The target is a probable phosphoglycerate mutase from Alphaproteobacteria.

Target sequence: MILPHIPFVLIRHGQTDANRDNLIAGRTEAQLTEEGRRAAAAMANNSYGQPVMVFTSPQQRARETALLAFPDQTAVVVKDLRERDWGVHEGRPVSELPPRFSTPEGGEAWETLLQRMGSAICECMDLAGSRLPVIVAHSGTVRAARALTGQDATGPSAPNTTPLLYTPASGTWREQPLLAEGMMK

Starting minibinder sequence: MMIPVDELRERARKASSLEEMDELFSLLFEQYYERRDTNPEEAAELKRMFKRLERRYVQKLEEQQQ

A model of the two together, with the target as the first chain:
């Protein structure tokens, strides 16, 4: 699958209790911490330089992050933006994660994740019309986007609440963080 | 839960404030998603409704910036 050459922004949801405690939360719901809520609310001050249309994963941690970060619009819930189902590993320590490209028992294959995230991102691009699509979702979403844009999907997880702008560039893509402090300084 | 397309069309037509429109986008997309593979004609109509609503939304935003 190849993404249309349309810019988009991905935001990993705010820190959750599972993130803080280094536990796997794929399809399992997790709660934003006070730090996660504060960081999400701080994003309400961000400028994207153009009108945006906000989309969110159906999971509570993403929806709440979107609500806090974009208080002036209701994010469109896109079911296929949900995090990877890690099957029997849900709730276990992150140190026990199986290899990324293997299929966790009772969970979701990497290729399935890649396909549904790619299709979901394409749909957000289409639905946003003339506005910049801003997608609030998960570390798995960022990894899928990196794979689909020709970037390294194997590195560290994207930081929480850090908007990542993806721009098409000469037959490839560029990923760059949009930090309110960094971009405004 | 599926909602009849005619009902969704009427809800979209009646929405006049930014808040009313904003509340419909997620519903329209959900209803589109549920039909995407099983009823392509209704799915296409729901996507067209979504896009028309989005254009009306942007137009109303611009009016309020005056």
């Amino acid at each position: 699958m190849i993404l249309p050459h349309i810019p988009f922004v991905l935001i990993r949801h705010g820190q959750t209790d599972a993130n803080r405690d280094n536990l796997i939360a794929g399809r399992t719901e997790a709660q934003l911490t006070e730090e996660g809520r504060r960081a999400a609310a701080a994003m309400a001050n961000n400028s994207y330089g153009q009108p945006v249309m906000v989309f969110t994963s159906p999971q509570q941690r993403a929806r709440e992050t979107a609500l806090l970060a974009f208080p002036d619009q209701t994010a469109v819930v896109v079911k296929d933006l949900r995090e990877r189902d890690w099957g029997v590993h849900e709730g276990r320590p992150v140190s026990e994660l199986p290899p990324r490209f293997s299929t966790p028992e009772g969970g979701e294959a990497w290729e399935t994740l890649l396909q549904r995230m790619g299709s979901a991102i394409c749909e957000c691009m289409d639905l946003a019309g003339s506005r910049l699509p801003v997608i609030v979702a998960h570390s798995g979403t960022v990894r899928a986007a990196r794979a689909l844009t020709g970037q390294d999907a194997t590195g560290p997880s994207a930081p929480n609440t850090t908007p990542l702008l993806y721009t098409p560039a000469s037959g490839t893509w560029r990923e760059q963080p949009l930090l309110a402090e960094g971009m405004m300084k | 839960m599926m909602i009849p397309v005619d009902e969704l069309r009427e809800r979209a037509r009646k929405a006049s404030s930014l808040e009313e429109m904003d509340e419909l986008f997620s519903l329209l997309f959900e209803q589109y998603y549920e039909r995407r593979d099983t009823n392509p004609e209704e799915a296409a109509e729901l996507k067209r409704m979504f896009k028309r609503l989005e254009r009306r939304y942007v137009q109303k935003l611009e009016e309020q910036q005056q």

All structures and effects described here come from computational predictions of the interface, not from measurements.

## Serine 26

What does S26P do in the binder's second helix? It gives a better predicted binder and becomes the running best. S26 hydrogen-bonds to the backbone of target V77, whereas proline rests against target T74 and V76. Binder Y32 also loses its hydrogen bond to target E123. The ring's nonpolar fit may outweigh these losses.

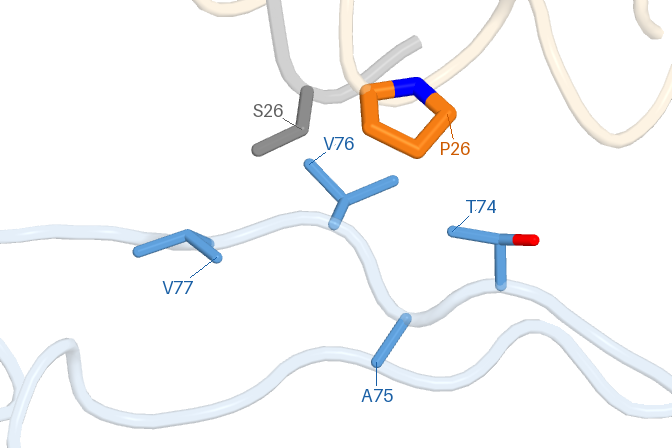
S26P beside target T74, A75, V76 and V77, with the old side chain gray, the new one orange and target residues blue. In every panel, a dashed line is a polar contact in that particular model; only those that persist from model to model count as bonds in the text.

## Lysine 51

How does K51P fare in the third helix? It is predicted to destabilize the complex severely, leaving no reliable binding pose. The swap removes a salt bridge to target D126, a likely cause, and proline may also distort the helix.

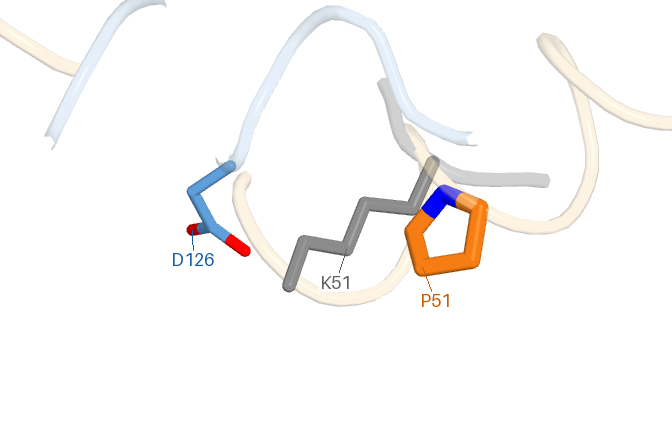
K51P near target D126, overlaid on the earlier pose.

## Phenylalanine 25

Can methionine stand in for phenylalanine, as in F25M? This mutant is a far poorer predicted binder and cannot be placed with confidence. F25 lies against target M53. Both side chains are hydrophobic, so the flat, rigid ring may be what matters.

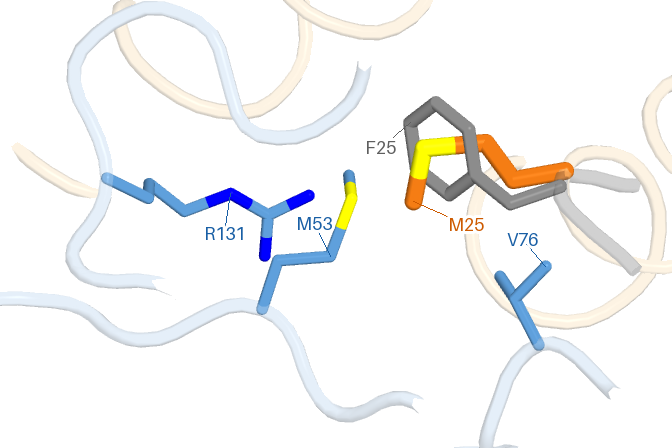
F25M with target M53, V76 and R131, overlaid on the earlier pose.

## Positions 22 and 51

What happens with D22N+K51N? The calculation strongly disfavors the pair and finds no convincing pose. D22, in the second helix, touches target Q73 and T74 and hydrogen-bonds to T74, including its backbone. Asparagine could weaken that anchor and cannot reproduce K51's salt bridge, so either swap could be responsible.

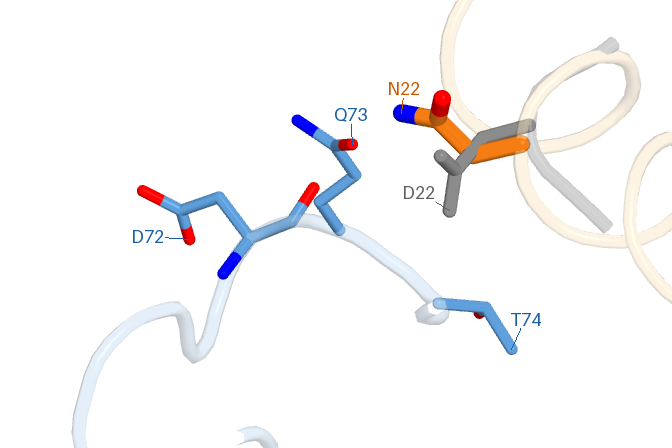
D22N with target D72, Q73 and T74, overlaid on the earlier pose.

## Phenylalanine 29

What is the effect of F29R? It is predicted to weaken binding sharply, and the binder's placement becomes uncertain. F29 sits against target V76, V78, E123 and L127. Although arginine could in principle pair with E123, its charge probably suits this mostly hydrophobic patch poorly.

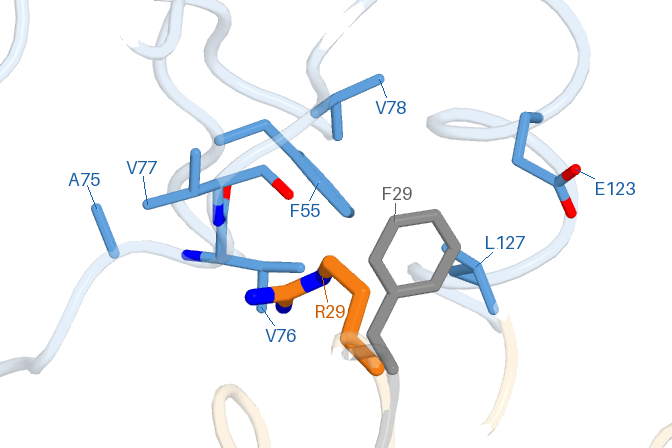
F29R with target V76, V78, E123 and L127, overlaid on the earlier pose.

## Glutamate 54

What follows from E54A in the third helix? The swap is predicted to be very harmful. E54 touches target A128 and forms a salt bridge with target R131. The mutant adopts a different pose, with A54 against target L68, which suggests that the glutamate helps hold the binder in position.

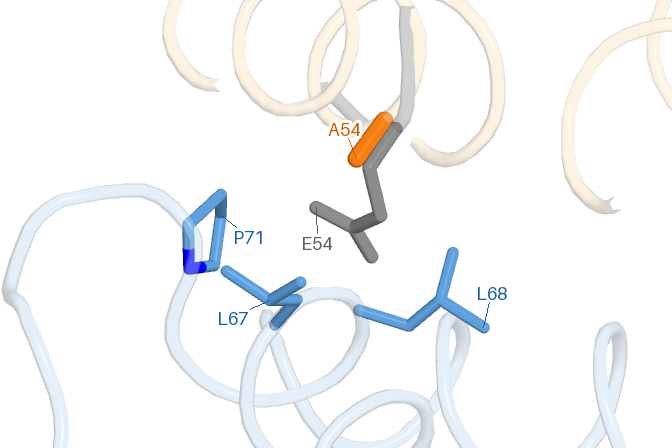
E54A near target L67, L68 and P71, with the old binder overlaid on the new pose.

## Positions 6 and 33

How does D6E+Y33E compare with the running best? It is predicted to stabilize the complex, and both swaps are carried forward. Position 6, in the first helix, has no lasting target contact either way. Y33 leans on target K79, and E33 keeps that contact while adding a hydrogen bond to its backbone. Binder K51 also settles against target D126. The new hydrogen bond and an acid near lysine are plausible explanations, though neither swap is tested alone.

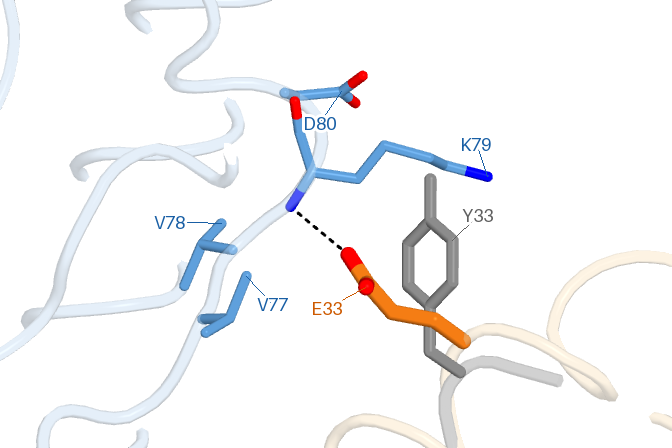
Y33E with target V77, V78, K79 and D80.

## Positions 21 and 29

What comes of M21K+F29Y? The calculation favors this mutant, making it the running best. Neither residue at 21 engages the target steadily. Y29 preserves the phenylalanine's packing and adds a hydrogen bond to target E123. Meanwhile, binder K47 loses its salt bridge to target D126, and K51 stops packing there but keeps its own bridge. Tyrosine seems suited to a hydrophobic patch edged by an acid, but M21K may contribute too.

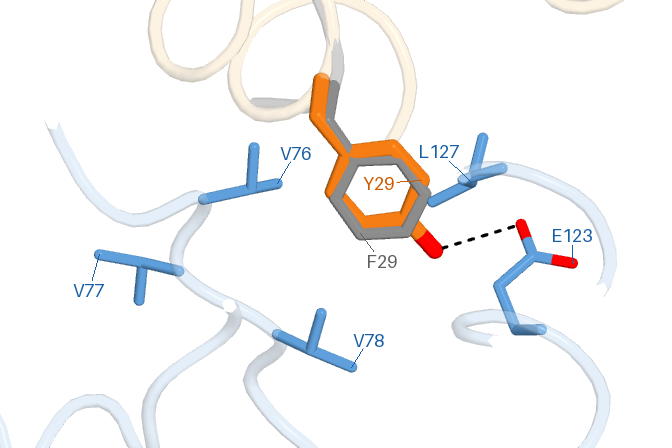
F29Y with target V76, V77, V78, E123 and L127.

## Positions 29 and 32

Does Y29W+Y32T change the picture? The pair is predicted to be roughly neutral, so the running best stays. W29 still covers target V76, E123 and L127, but loses the V78 contact and the hydrogen bond. Y32 only grazes target E123, and T32 makes no steady contact. Binder K47 gains a salt bridge to target D126 and packing against L127, perhaps offsetting the losses.

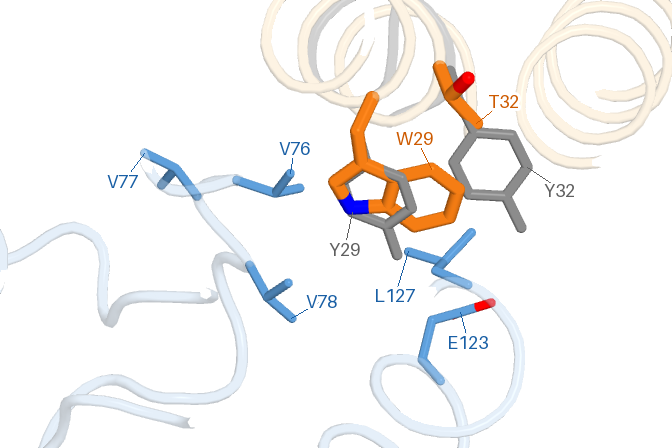
Y29W+Y32T with target V76, V77, V78, E123 and L127.

## Positions 29 and 54

And what about Y29W+E54M? This is a much poorer predicted binder. Neither new residue holds a target contact, and the salt bridge from 54 to target R131 is gone. Binder D22 loses contacts with target Q73 and the T74 backbone, and F50 leaves target V76. Since Y29W is tolerated alongside Y32T and E54A fares badly alone, losing the glutamate is the likelier cause.

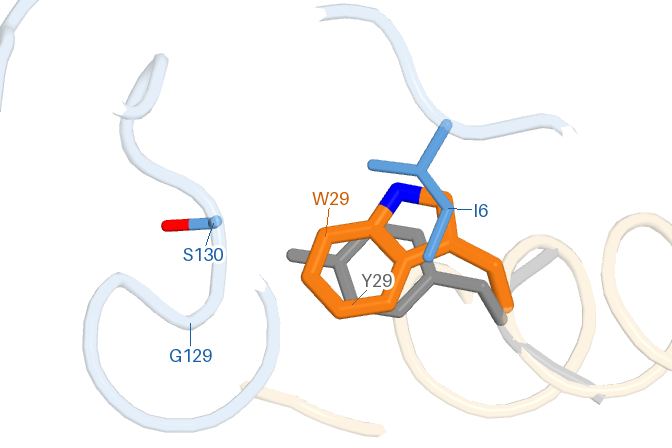
Y29W near target I6, G129 and S130, with the old binder overlaid on the new pose.

## Positions 47 and 57

What does K47R+Y57N do to the third helix's contacts? It is predicted to weaken binding. R47 keeps the salt bridge to target E123 and adds another to D126, but N57 only brushes target R131, where Y57 packs. R131 also changes its salt bridge partner from binder E54 to D22, which loses its hold on target Q73 and the T74 backbone. This rearrangement may cost more than the added bridge supplies, though the swaps cannot be judged separately.

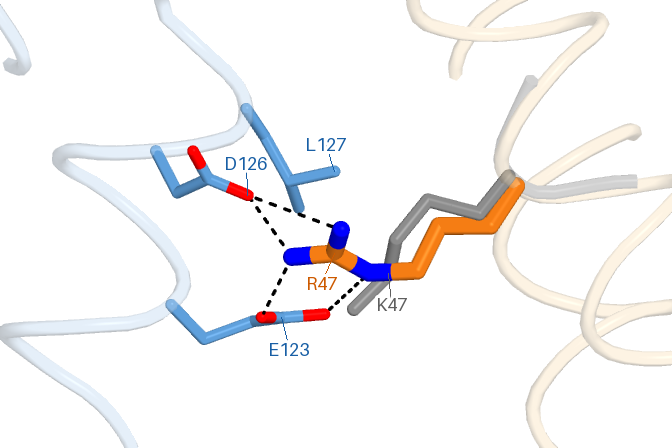
K47R with target E123, D126 and L127.

## Positions 34 and 47

Where does E34A+K47E lead? It is heavily disfavored by the calculation, with no dependable pose. E34, in the second helix, pairs with target K79, and K47 pairs with target E123. The swaps remove both salt bridges, and E47 would probably be repelled by the target's acids.

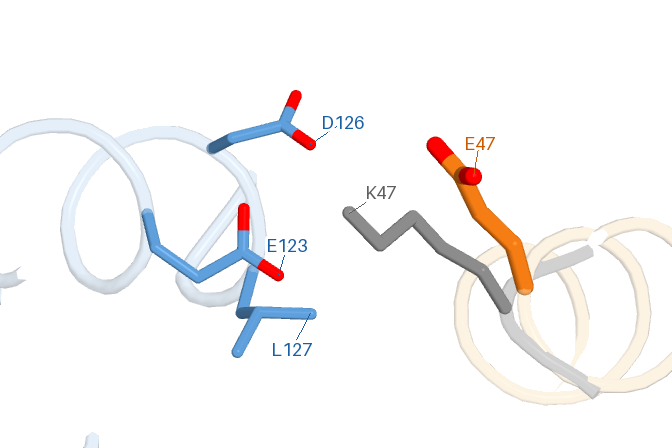
K47E with target E123, D126 and L127, overlaid on the earlier pose.

## Positions 22 and 29

What is the outcome of D22E+Y29I? The mutant is predicted to destabilize the complex greatly and has no well-defined placement. Glutamate keeps the charge at 22 but may be too long for the hydrogen bonds to target T74. Isoleucine is hydrophobic but lacks the ring and the hydroxyl that reaches target E123. Either change could account for the result.

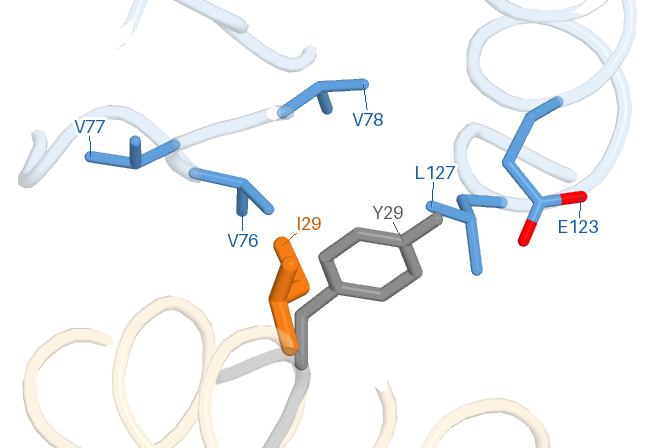
Y29I with target V76, V77, V78, E123 and L127, overlaid on the earlier pose.

## Positions 50 and 51

How is F50V+K51N received? It is predicted to be highly harmful, and no trustworthy pose emerges. From the third helix, F50 covers target M53, V76 and L127, a span probably too wide for valine. The mutant also gives up K51's salt bridge, so the effect of the smaller side chain is not isolated.

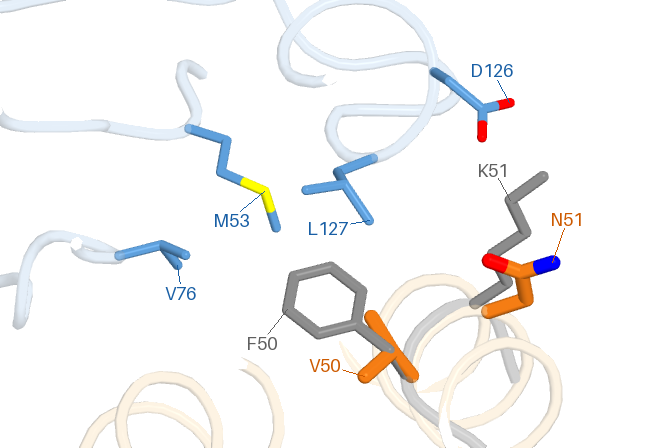
F50V+K51N with target M53, V76, D126 and L127, overlaid on the earlier pose.

## Another look at lysine 51

What does K51Y do by itself? It makes a far poorer predicted binder, again without a reliable pose. Tyrosine fits a helix more readily than proline, yet fares badly too. Every replacement tried here removes the positive charge facing target D126, which points to the salt bridge as the common factor.

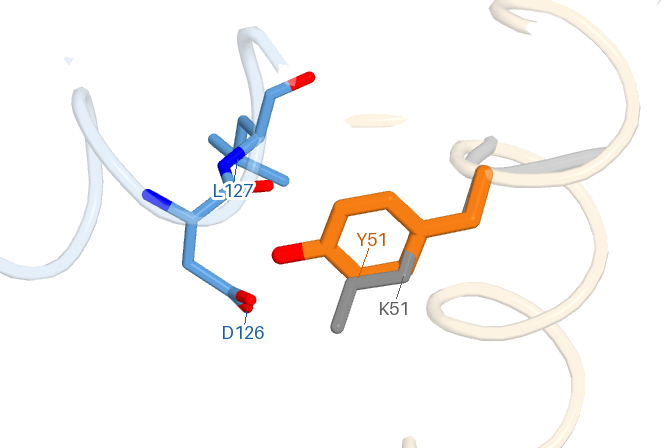
K51Y with target D126 and L127, overlaid on the earlier pose.

## Revisiting positions 22 and 29

What results from D22G+Y29W? The pair is predicted to weaken binding drastically, leaving the pose unresolved. Glycine has no side chain to hydrogen-bond with target T74 and may loosen the helix. Given the earlier tolerance of Y29W with Y32T, D22G is the stronger suspect.

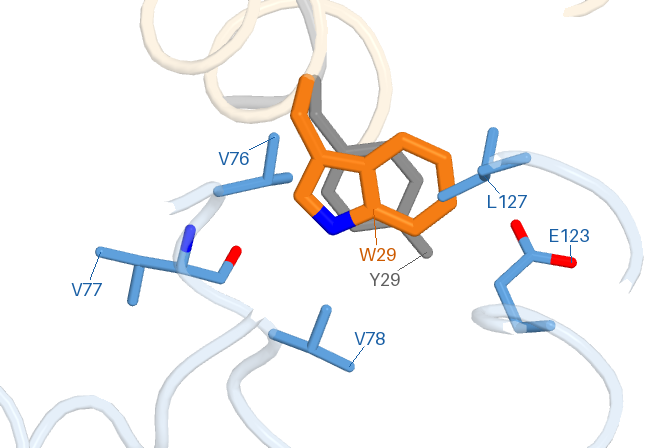
Y29W with target V76, V77, V78, E123 and L127, overlaid on the earlier pose.

## The overall best

Which design comes out ahead? It carries D6E+M21K+S26P+F29Y+Y33E and is a far better predicted binder than the starting design, with a confidently modelled interface.

Final sequence: MMIPVEELRERARKASSLEEKDELFPLLYEQYEERRDTNPEEAAELKRMFKRLERRYVQKLEEQQQ

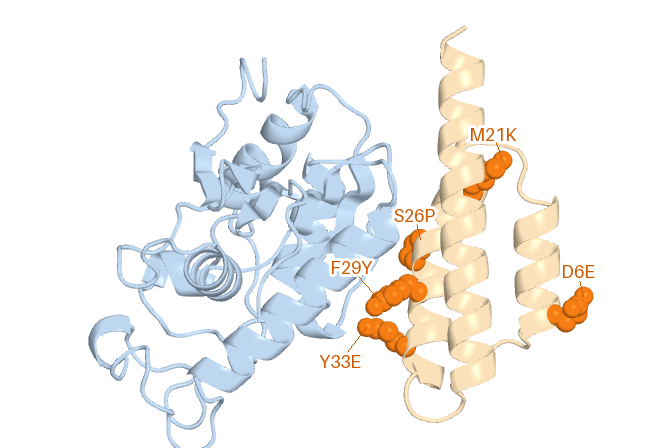
The final complex, with the target pale blue, the binder pale orange and side chains that differ from the start as orange spheres.

## What the target wants

Which side chains do the predictions favor? At the center, they favor aromatic rings at binder positions 25, 29 and 50, covering target M53, V76, V78 and L127. Tyrosine at 29 also hydrogen-bonds to target E123, and proline at 26 fits against target T74, A75 and V76.

Around that core, they favor matched polar partners: binder D22 with target T74, binder E33 and E34 with target K79, binder K47 and K51 with target E123 and D126, and binder E54 with target R131, which also supports binder Y57 and V58. Single swaps back the choices at 25, 26, 51 and 54, while the evidence at 22, 33, 34, 47, 50 and 57 comes from paired swaps.

The predictions argue against putting arginine at 29, trading the ring at 25 for a flexible chain, or removing the charge at 51 or 54. More tentatively, they discourage replacing D22, shrinking F50 or reversing the charge at 47.